Nanobody designs against a DUF2147 domain-containing protein

An arginine was the lone basic residue in a site otherwise made of acidic, small polar and hydrophobic ones, spread over strands and loops. The target was a DUF2147 domain-containing protein from Hyphomicrobiaceae, possibly just one domain of it, and the binder was a 112-residue nanobody. All structures and effects on binding came from computational prediction, with no laboratory measurement.

Target sequence: MPIGRKNPMQMAMTGLLPNRMKTLFVTTLSCLILYGSHVFASGDISGVWLDDSGKGAIEVKACGSSMCGYIVWLKNANGRNGKPLIDRLNPEASRRNKPICGLQVIGQLKPQQDGSWDKGWIYDPKKGKAFDVEVRRLSQDGLQVKGYLGMKFLSETFVWRRIEGDFARCQVTQ

Starting binder: EVQLVESGGGLVQAGGSLRLSCVASGITLSKQQAAWYRQPPGNERDWVATIIREDTVYADSVKGRFTVSRDNAKNTLYLQMNSLEPEDTATYYCWDKKNKIWGQGTLVTVSS

Predicted starting complex, target first:
Amino acid sequence: MPIGRKNPMQMAMTGLLPNRMKTLFVTTLSCLILYGSHVFASGDISGVWLDDSGKGAIEVKACGSSMCGYIVWLKNANGRNGKPLIDRLNPEASRRNKPICGLQVIGQLKPQQDGSWDKGWIYDPKKGKAFDVEVRRLSQDGLQVKGYLGMKFLSETFVWRRIEGDFARCQVTQ
Amino acid sequence: EVQLVESGGGLVQAGGSLRLSCVASGITLSKQQAAWYRQPPGNERDWVATIIREDTVYADSVKGRFTVSRDNAKNTLYLQMNSLEPEDTATYYCWDKKNKIWGQGTLVTVSS
């Protein structure tokens, strides 16, 4: 019987392992390290961003390996009687007395290979509803925020503007 | 018929200026969010600038050179383009977020 099982691909793998696999392993390890650095290169979306209404600012910052977002300013943080606006439309009754100022409204954003952050949630306290969210840095001062329901063709896209300087930040309460 | 119509494109030498207009008909331009995009020859459509109510945000490549504005009484979105560079050569489109519609585009060519 001919040695038909010694194909060039198997012989190249076995015959090269002692010498070239050490070199290829080192080269492959170096390439994997560089490739892993590309995975960590998702765009930096941290900062304080004025939302599309101009009535709220959201601070986006790291929360473990994810990115999260918190309301840090509201144009009108209080109702008519001077009391804080609360999350009264929240589907979870136990959360309805929490102030909207300081509320977490973005969570669980995961870095993507294309430089975006995706698969997170965004909560709209005015509707009492959450949506899926993708966030992408457009420029030094521009942030794209895309809310969607399951599939991206059912989506709404917003641009938020970076803000800096002093403003009356929401007080964080426990 | 509902449409957005861009105008004001043309040939200009590097360092020159152009003002693009986008007139809406059959709809009212959103007071919330409208934008300019551009498509360089043979490339994908790129974001240029957004106006969010009265606030503006720009792509880094155009910040300081381009100014977006809106005249609600004329139902018109503008893009003032100054200090034009050959890399600004593209077809420019306006977009209205509320109605989710694009204009037909206006070509800007910047020569050296």

Numbering runs sequentially along each chain, without an antibody scheme. All mutations were in the binder, and each design was built from and compared with the best so far, called the working design. At the start, CDR2 lay against target Asp52, Val159 and Arg161, with binder Asp55 forming a salt bridge to the arginine. Framework residues met the target from Leu138 to Asp141, and the CDR3 residues Lys97 and Lys100 paired with target Glu156.

Design 1. Put simply, p.Gln33Asn + p.Ile52Thr made the binder stick far less tightly in the prediction. Gln33 in CDR1 had grazed target Asp52 and Thr157 to Val159, while Ile52 in CDR2 had packed against target Asp52 and Val159. The variant had no reliable pose. Shorter reach at 33 or less hydrophobic surface at 52 may have been responsible.

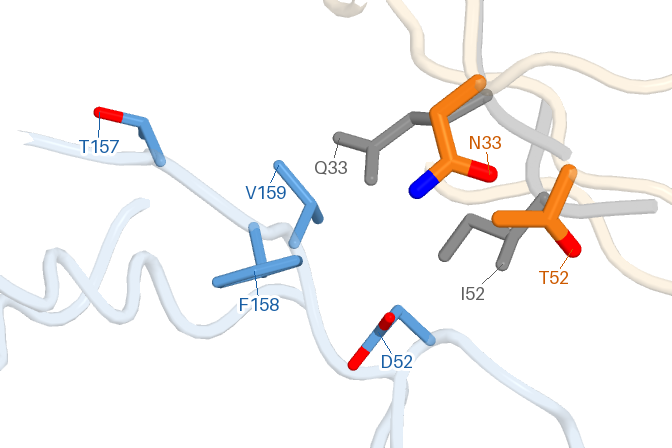
p.Gln33Asn + p.Ile52Thr overlaid on the earlier pose, with old side chains gray, new ones orange and target Asp52, Thr157, Phe158 and Val159 blue. These views use one predicted model apiece and draw its polar contacts as dashes; the text follows the consensus of the predictions, so the two can differ.

Design 2. Predicted affinity for p.Ile52Lys + p.Arg53Thr showed a steep decline from the working design. This pair put a charge where Ile52 had met target Val159 and removed the CDR2 arginine that had hydrogen-bonded to the backbone of target Ser53. No dependable complex emerged, so the two effects could not be separated.

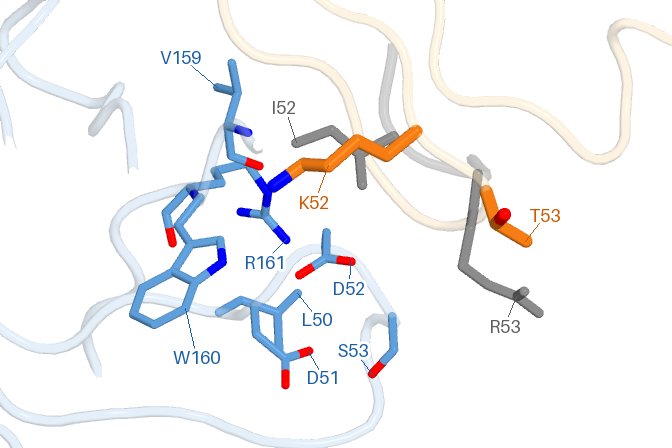
p.Ile52Lys + p.Arg53Thr overlaid on the earlier pose, near target Asp52, Ser53, Val159 and Arg161.

Design 3. With p.Glu54Tyr on the binder, modelled binding was sharply down. Glu54 in CDR2 had made no consistent contact with the target, yet the tyrosine variant could not be placed with confidence. The contacts offered no explanation.

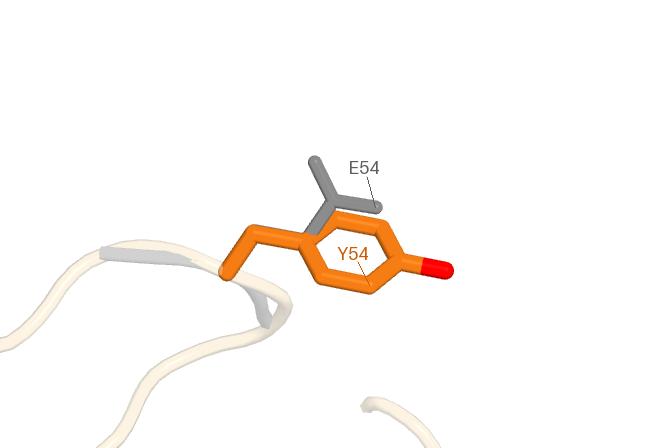
p.Glu54Tyr overlaid on the earlier pose, with no target residue close enough to be drawn.

Design 4. The p.Asp55Gly + p.Ala59Leu variant was predicted to bind more strongly and became the working design. Gly55 gave up the salt bridge and only brushed target Arg161, but the backbone of binder Glu54 now hydrogen-bonded to that arginine, suggesting that glycine let CDR2 settle differently. Leu59, like the alanine, stayed at the margin near target Ser139. Binder Glu54 gained packing against target Gly54, as did Trp47 against target Ser139, while Ile52 and Val57 lost theirs against target Asp52 and Asp141, respectively.

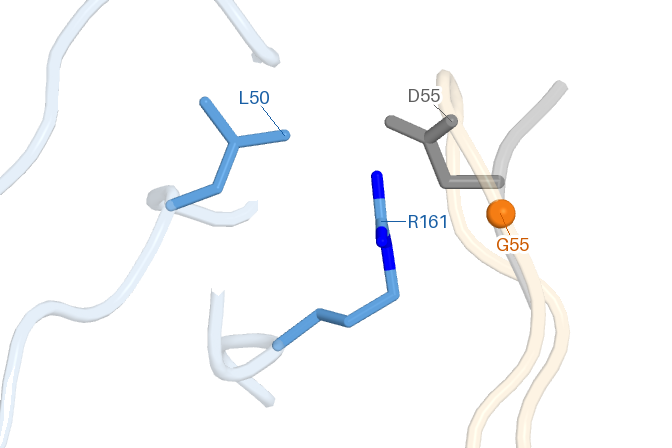
p.Asp55Gly beside target Leu50 and Arg161.

Design 5. In short, p.Ile52Asn + p.Lys100Gln was expected to loosen the binder's hold. Asn52 replaced the isoleucine's glancing contacts with a hydrogen bond to the backbone of target Val159. Gln100, being neutral, lost the salt bridge to target Glu156 and found no lasting partner, and the pose shifted. The new hydrogen bond apparently did not make up for these changes.

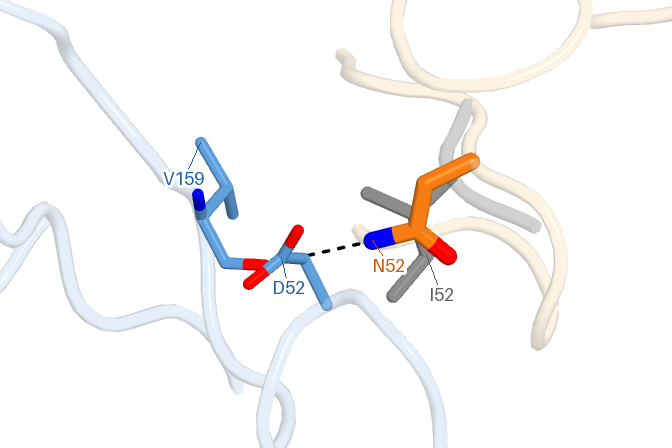
p.Ile52Asn near target Asp52 and Val159, with the old binder overlaid on the new pose.

Design 6. Computed affinity for p.Ile52Leu showed an improvement, and the mutation was carried forward. Ile52 had by now only skimmed target Asp51, Asp52, Val159 and Arg161, whereas Leu52 packed against Val159. Binder Glu54 lost its packing against target Gly54. Since the two side chains are isomers, the gain probably came from shape, with leucine branching farther from the backbone.

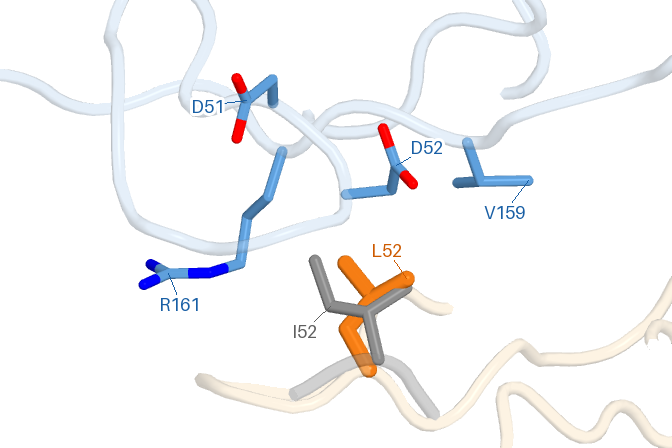
p.Ile52Leu among target Asp51, Asp52, Val159 and Arg161.

Design 7. With p.Gly55Asp on the binder, predicted binding fell a long way. The aspartate restored the packing and salt bridge with target Arg161, but the Glu54 backbone lost its hydrogen bond to that residue, and binder Val57 came off target Gly142. This single reversal showed that glycine mattered in the working design, apparently because the loop arrangement it allowed was worth more than the charge pair.

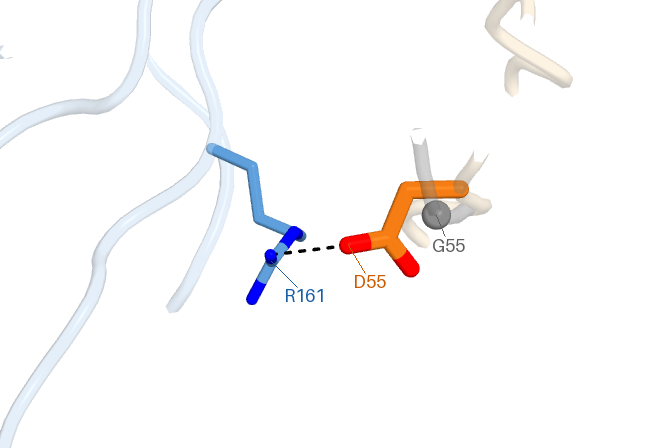
p.Gly55Asp beside target Arg161.

Design 8. The p.Leu52Phe + p.Lys97Leu variant probably bound less strongly, according to the prediction. Phe52 kept the contact with target Val159 and extended to Arg161. In CDR3, Leu97 still lay against target Phe158 but lost the lysine's packing and salt bridge with Glu156, against which binder Lys100 now packed. Either the bulk at 52 or the uncompensated loss at 97 could have been the cost.

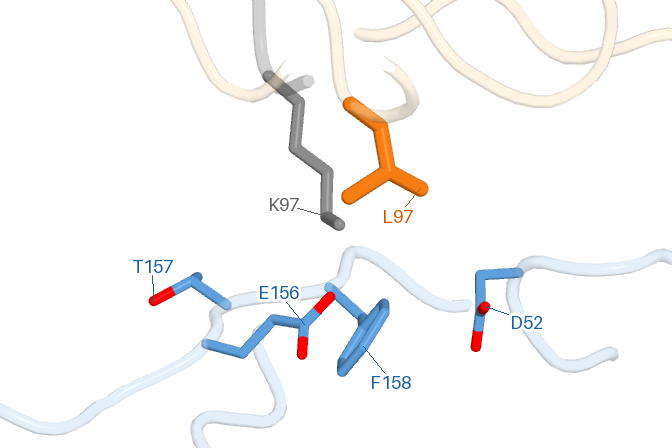
p.Lys97Leu with target Glu156, Thr157 and Phe158.

Design 9. Put plainly, p.Leu52Ile + p.Arg53Leu weakened the modelled binding. Ile52 again made only light contact with target Val159. Leu53 packed against target Ser53, which the arginine had by then merely grazed, and binder Glu54 regained target Gly54. Given design 6, the return to isoleucine could have accounted for the decline, leaving the effect of Leu53 unknown.

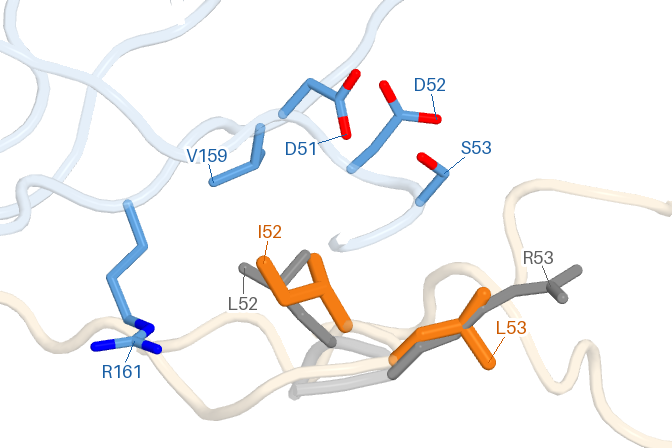
p.Leu52Ile + p.Arg53Leu near target Asp52, Ser53, Val159 and Arg161.

Design 10. Predicted affinity for p.Leu52Val + p.Lys97Tyr dropped far below that of the working design. Valine shortened the side chain that had rested on target Val159, and tyrosine removed a charge that had paired with target Glu156. With no trustworthy pose, neither mutation could be singled out.

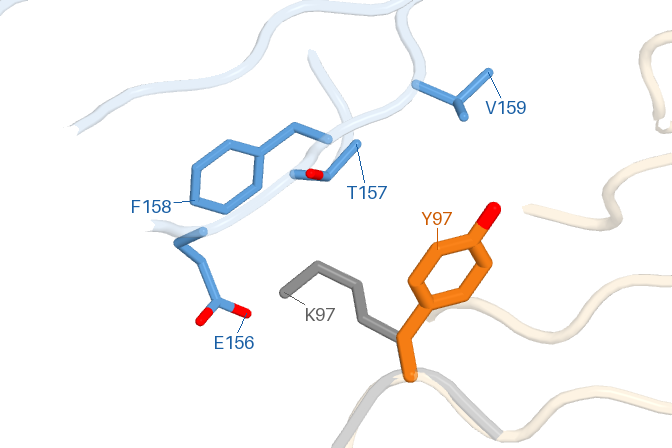
p.Leu52Val + p.Lys97Tyr overlaid on the earlier pose, with target Glu156 to Val159.

Design 11. With p.Val57Ile + p.Tyr58Phe on the binder, computed binding was heavily down. In CDR2, Ile57 kept the valine's contact with target Arg161 but exchanged Gly142 for Val159, and binder Leu52 also came against Arg161. Phe58 retained the hydrogen bond to target Ser139, which used the binder's backbone and needed no hydroxyl. The visible disturbance therefore centred on position 57.

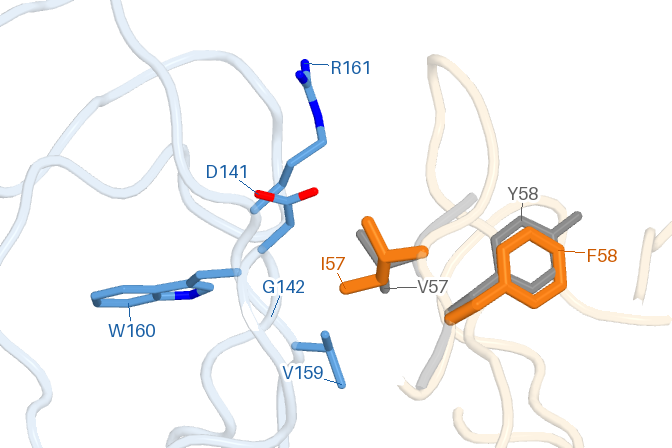
p.Val57Ile + p.Tyr58Phe near target Gly142, Val159 and Arg161, with the old binder overlaid on the new pose.

Design 12. The p.Leu52Ile + p.Val57Leu variant was predicted to bind much less strongly. It combined the less favorable isomer at 52 with a longer side chain where Val57 had fitted against target Gly142 and Arg161. No reliable pose was found, so crowding at 57 remained an inference.

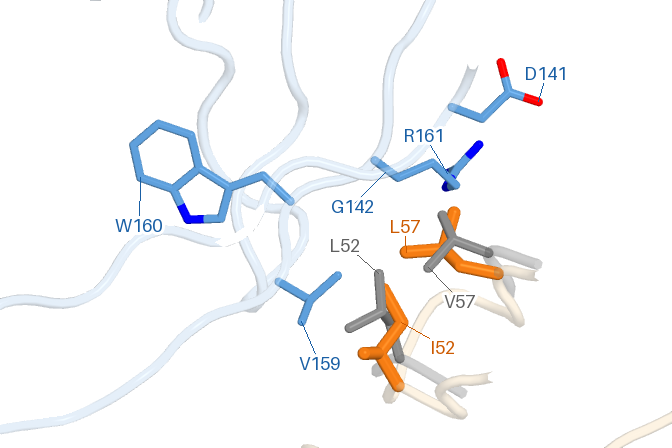
p.Leu52Ile + p.Val57Leu near target Gly142, Val159 and Arg161.

Design 13. Simply stated, p.Leu52Ile + p.Gly55Arg made the predicted grip far weaker, and the binder had no convincing placement. Besides giving up the leucine against target Val159, it put a long, positive side chain where glycine had sat beside target Arg161. Charge repulsion and reduced loop freedom were both plausible.

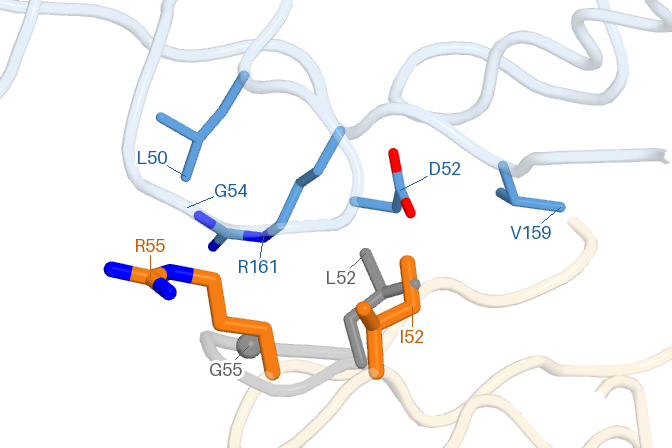
p.Leu52Ile + p.Gly55Arg near target Leu50, Val159 and Arg161.

Design 14. Modelled affinity for p.Val57Leu + p.Tyr58Arg showed a large decline. The binder adopted a different pose, with Leu57 against target Trp73 and Phe167. Arg58 formed a salt bridge and a backbone hydrogen bond with target Glu164. These contacts replaced those the two positions had made with target Gly142, Arg161 and Ser139, and were evidently a poor exchange.

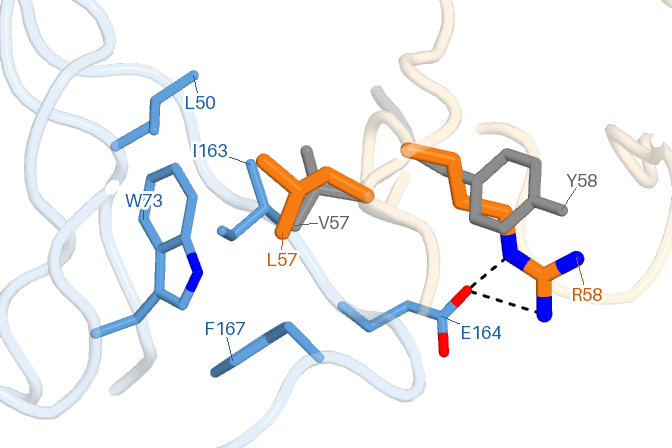
p.Val57Leu + p.Tyr58Arg near target Trp73, Glu164 and Phe167, with the old binder overlaid on the new pose.

Design 15. With p.Gly55Asp + p.Leu59Arg on the binder, expected binding was far lower. As in design 7, the salt bridge to target Arg161 returned while the Glu54 backbone bond and the packing of Val57 against target Gly142 disappeared. Arg59 only brushed target Ser139, much as leucine had, so the aspartate was probably enough to explain the loss.

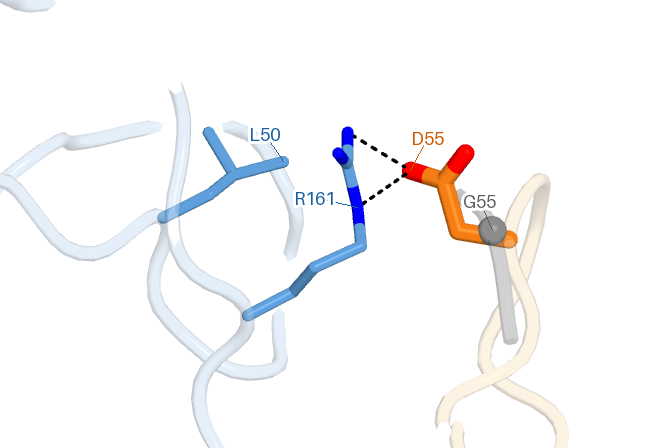
p.Gly55Asp beside target Leu50 and Arg161.

Design 16. The p.Val57Ile variant probably bound far less strongly, going by the prediction. Ile57 again traded target Gly142 for Val159 while staying against Arg161. The loss seen in design 11 thus needed no change at 58. One extra methylene group seemed to be more than this spot comfortably accepted.

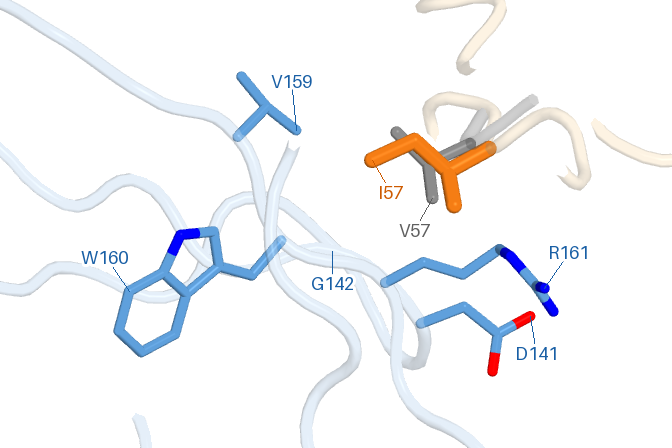
p.Val57Ile among target Gly142, Val159 and Arg161.

Design 17. Put simply, p.Glu54Tyr + p.Lys97Phe made the binder stick more tightly in the prediction, and both mutations were kept. In place of the glutamate's backbone bond to target Arg161, Tyr54 packed against that arginine and the whole target stretch from Leu50 to Gly54, hydrogen-bonding to the backbone of Leu50 and Asp51. Phe97 left target Glu156 and Phe158 to lie against Thr157 and Val159. Binder Gln33 and Lys100 gained hydrogen bonds to the backbone of target Thr157 and Ser155, respectively, and Leu52 reached target Asp52, although Val57 left Gly142. Because p.Glu54Tyr alone had fared badly in design 3, its fit here presumably depended on Phe97, the earlier changes to CDR2, or both.

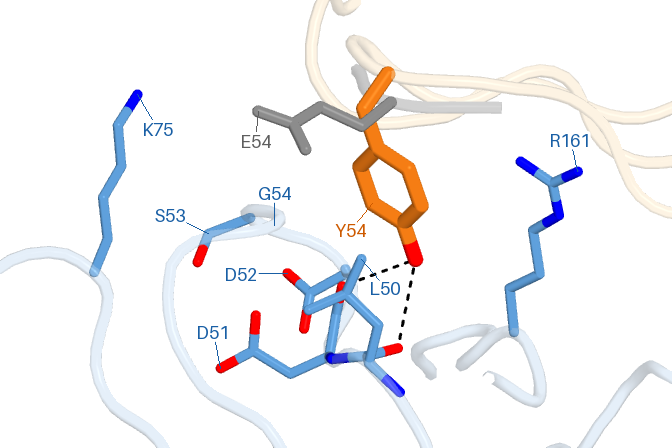
p.Glu54Tyr with target Leu50 to Gly54, Lys75 and Arg161.

Design 17 was the best overall, carrying p.Ile52Leu + p.Glu54Tyr + p.Asp55Gly + p.Ala59Leu + p.Lys97Phe. Its predicted binding was far better than the starting binder's, and its interface was modelled with confidence.

Final binder: EVQLVESGGGLVQAGGSLRLSCVASGITLSKQQAAWYRQPPGNERDWVATILRYGTVYLDSVKGRFTVSRDNAKNTLYLQMNSLEPEDTATYYCWDFKNKIWGQGTLVTVSS

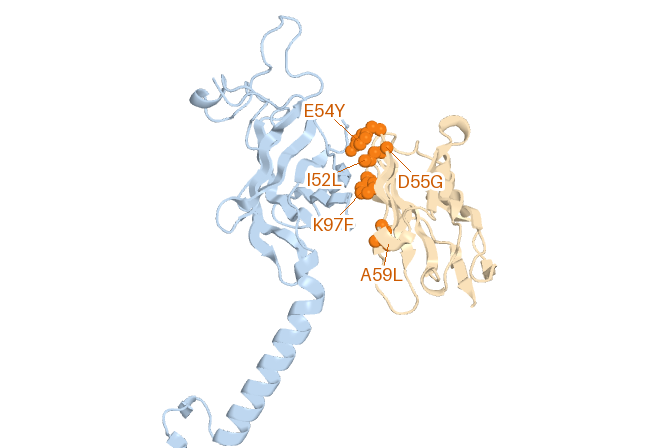
The final complex, with the target pale blue, the binder pale orange and the side chains that differ from the start as orange spheres.

The predictions favored a binder that covered target Val159 and Arg161 with uncharged side chains and hydrogen-bonded to the nearby backbone. In CDR2, that meant leucine at 52, glycine at 55 and a compact valine at 57. Tyrosine at 54 and phenylalanine at 97 were favored together in that setting, the first lying along target Leu50 to Gly54 and the second against Thr157 and Val159. Binder Thr50 also covered Val159, and Gln33 bonded to the same target strand.

Charge pairs remained at the edges, binder Lys100 with target Glu156 and binder Lys63 with target Asp141. Binder Trp47, the Tyr58 backbone and Asp60 held target Leu138 to Gln140. None of these residues was tested alone, and Leu59 had no demonstrated benefit of its own.

The clearest things to avoid, on these predictions, were aspartate at 55, despite its salt bridge to target Arg161, and enlargement of Val57. Isoleucine at 52 was inferior to leucine, and polar, smaller or aromatic residues there appeared only in paired mutations that lost ground.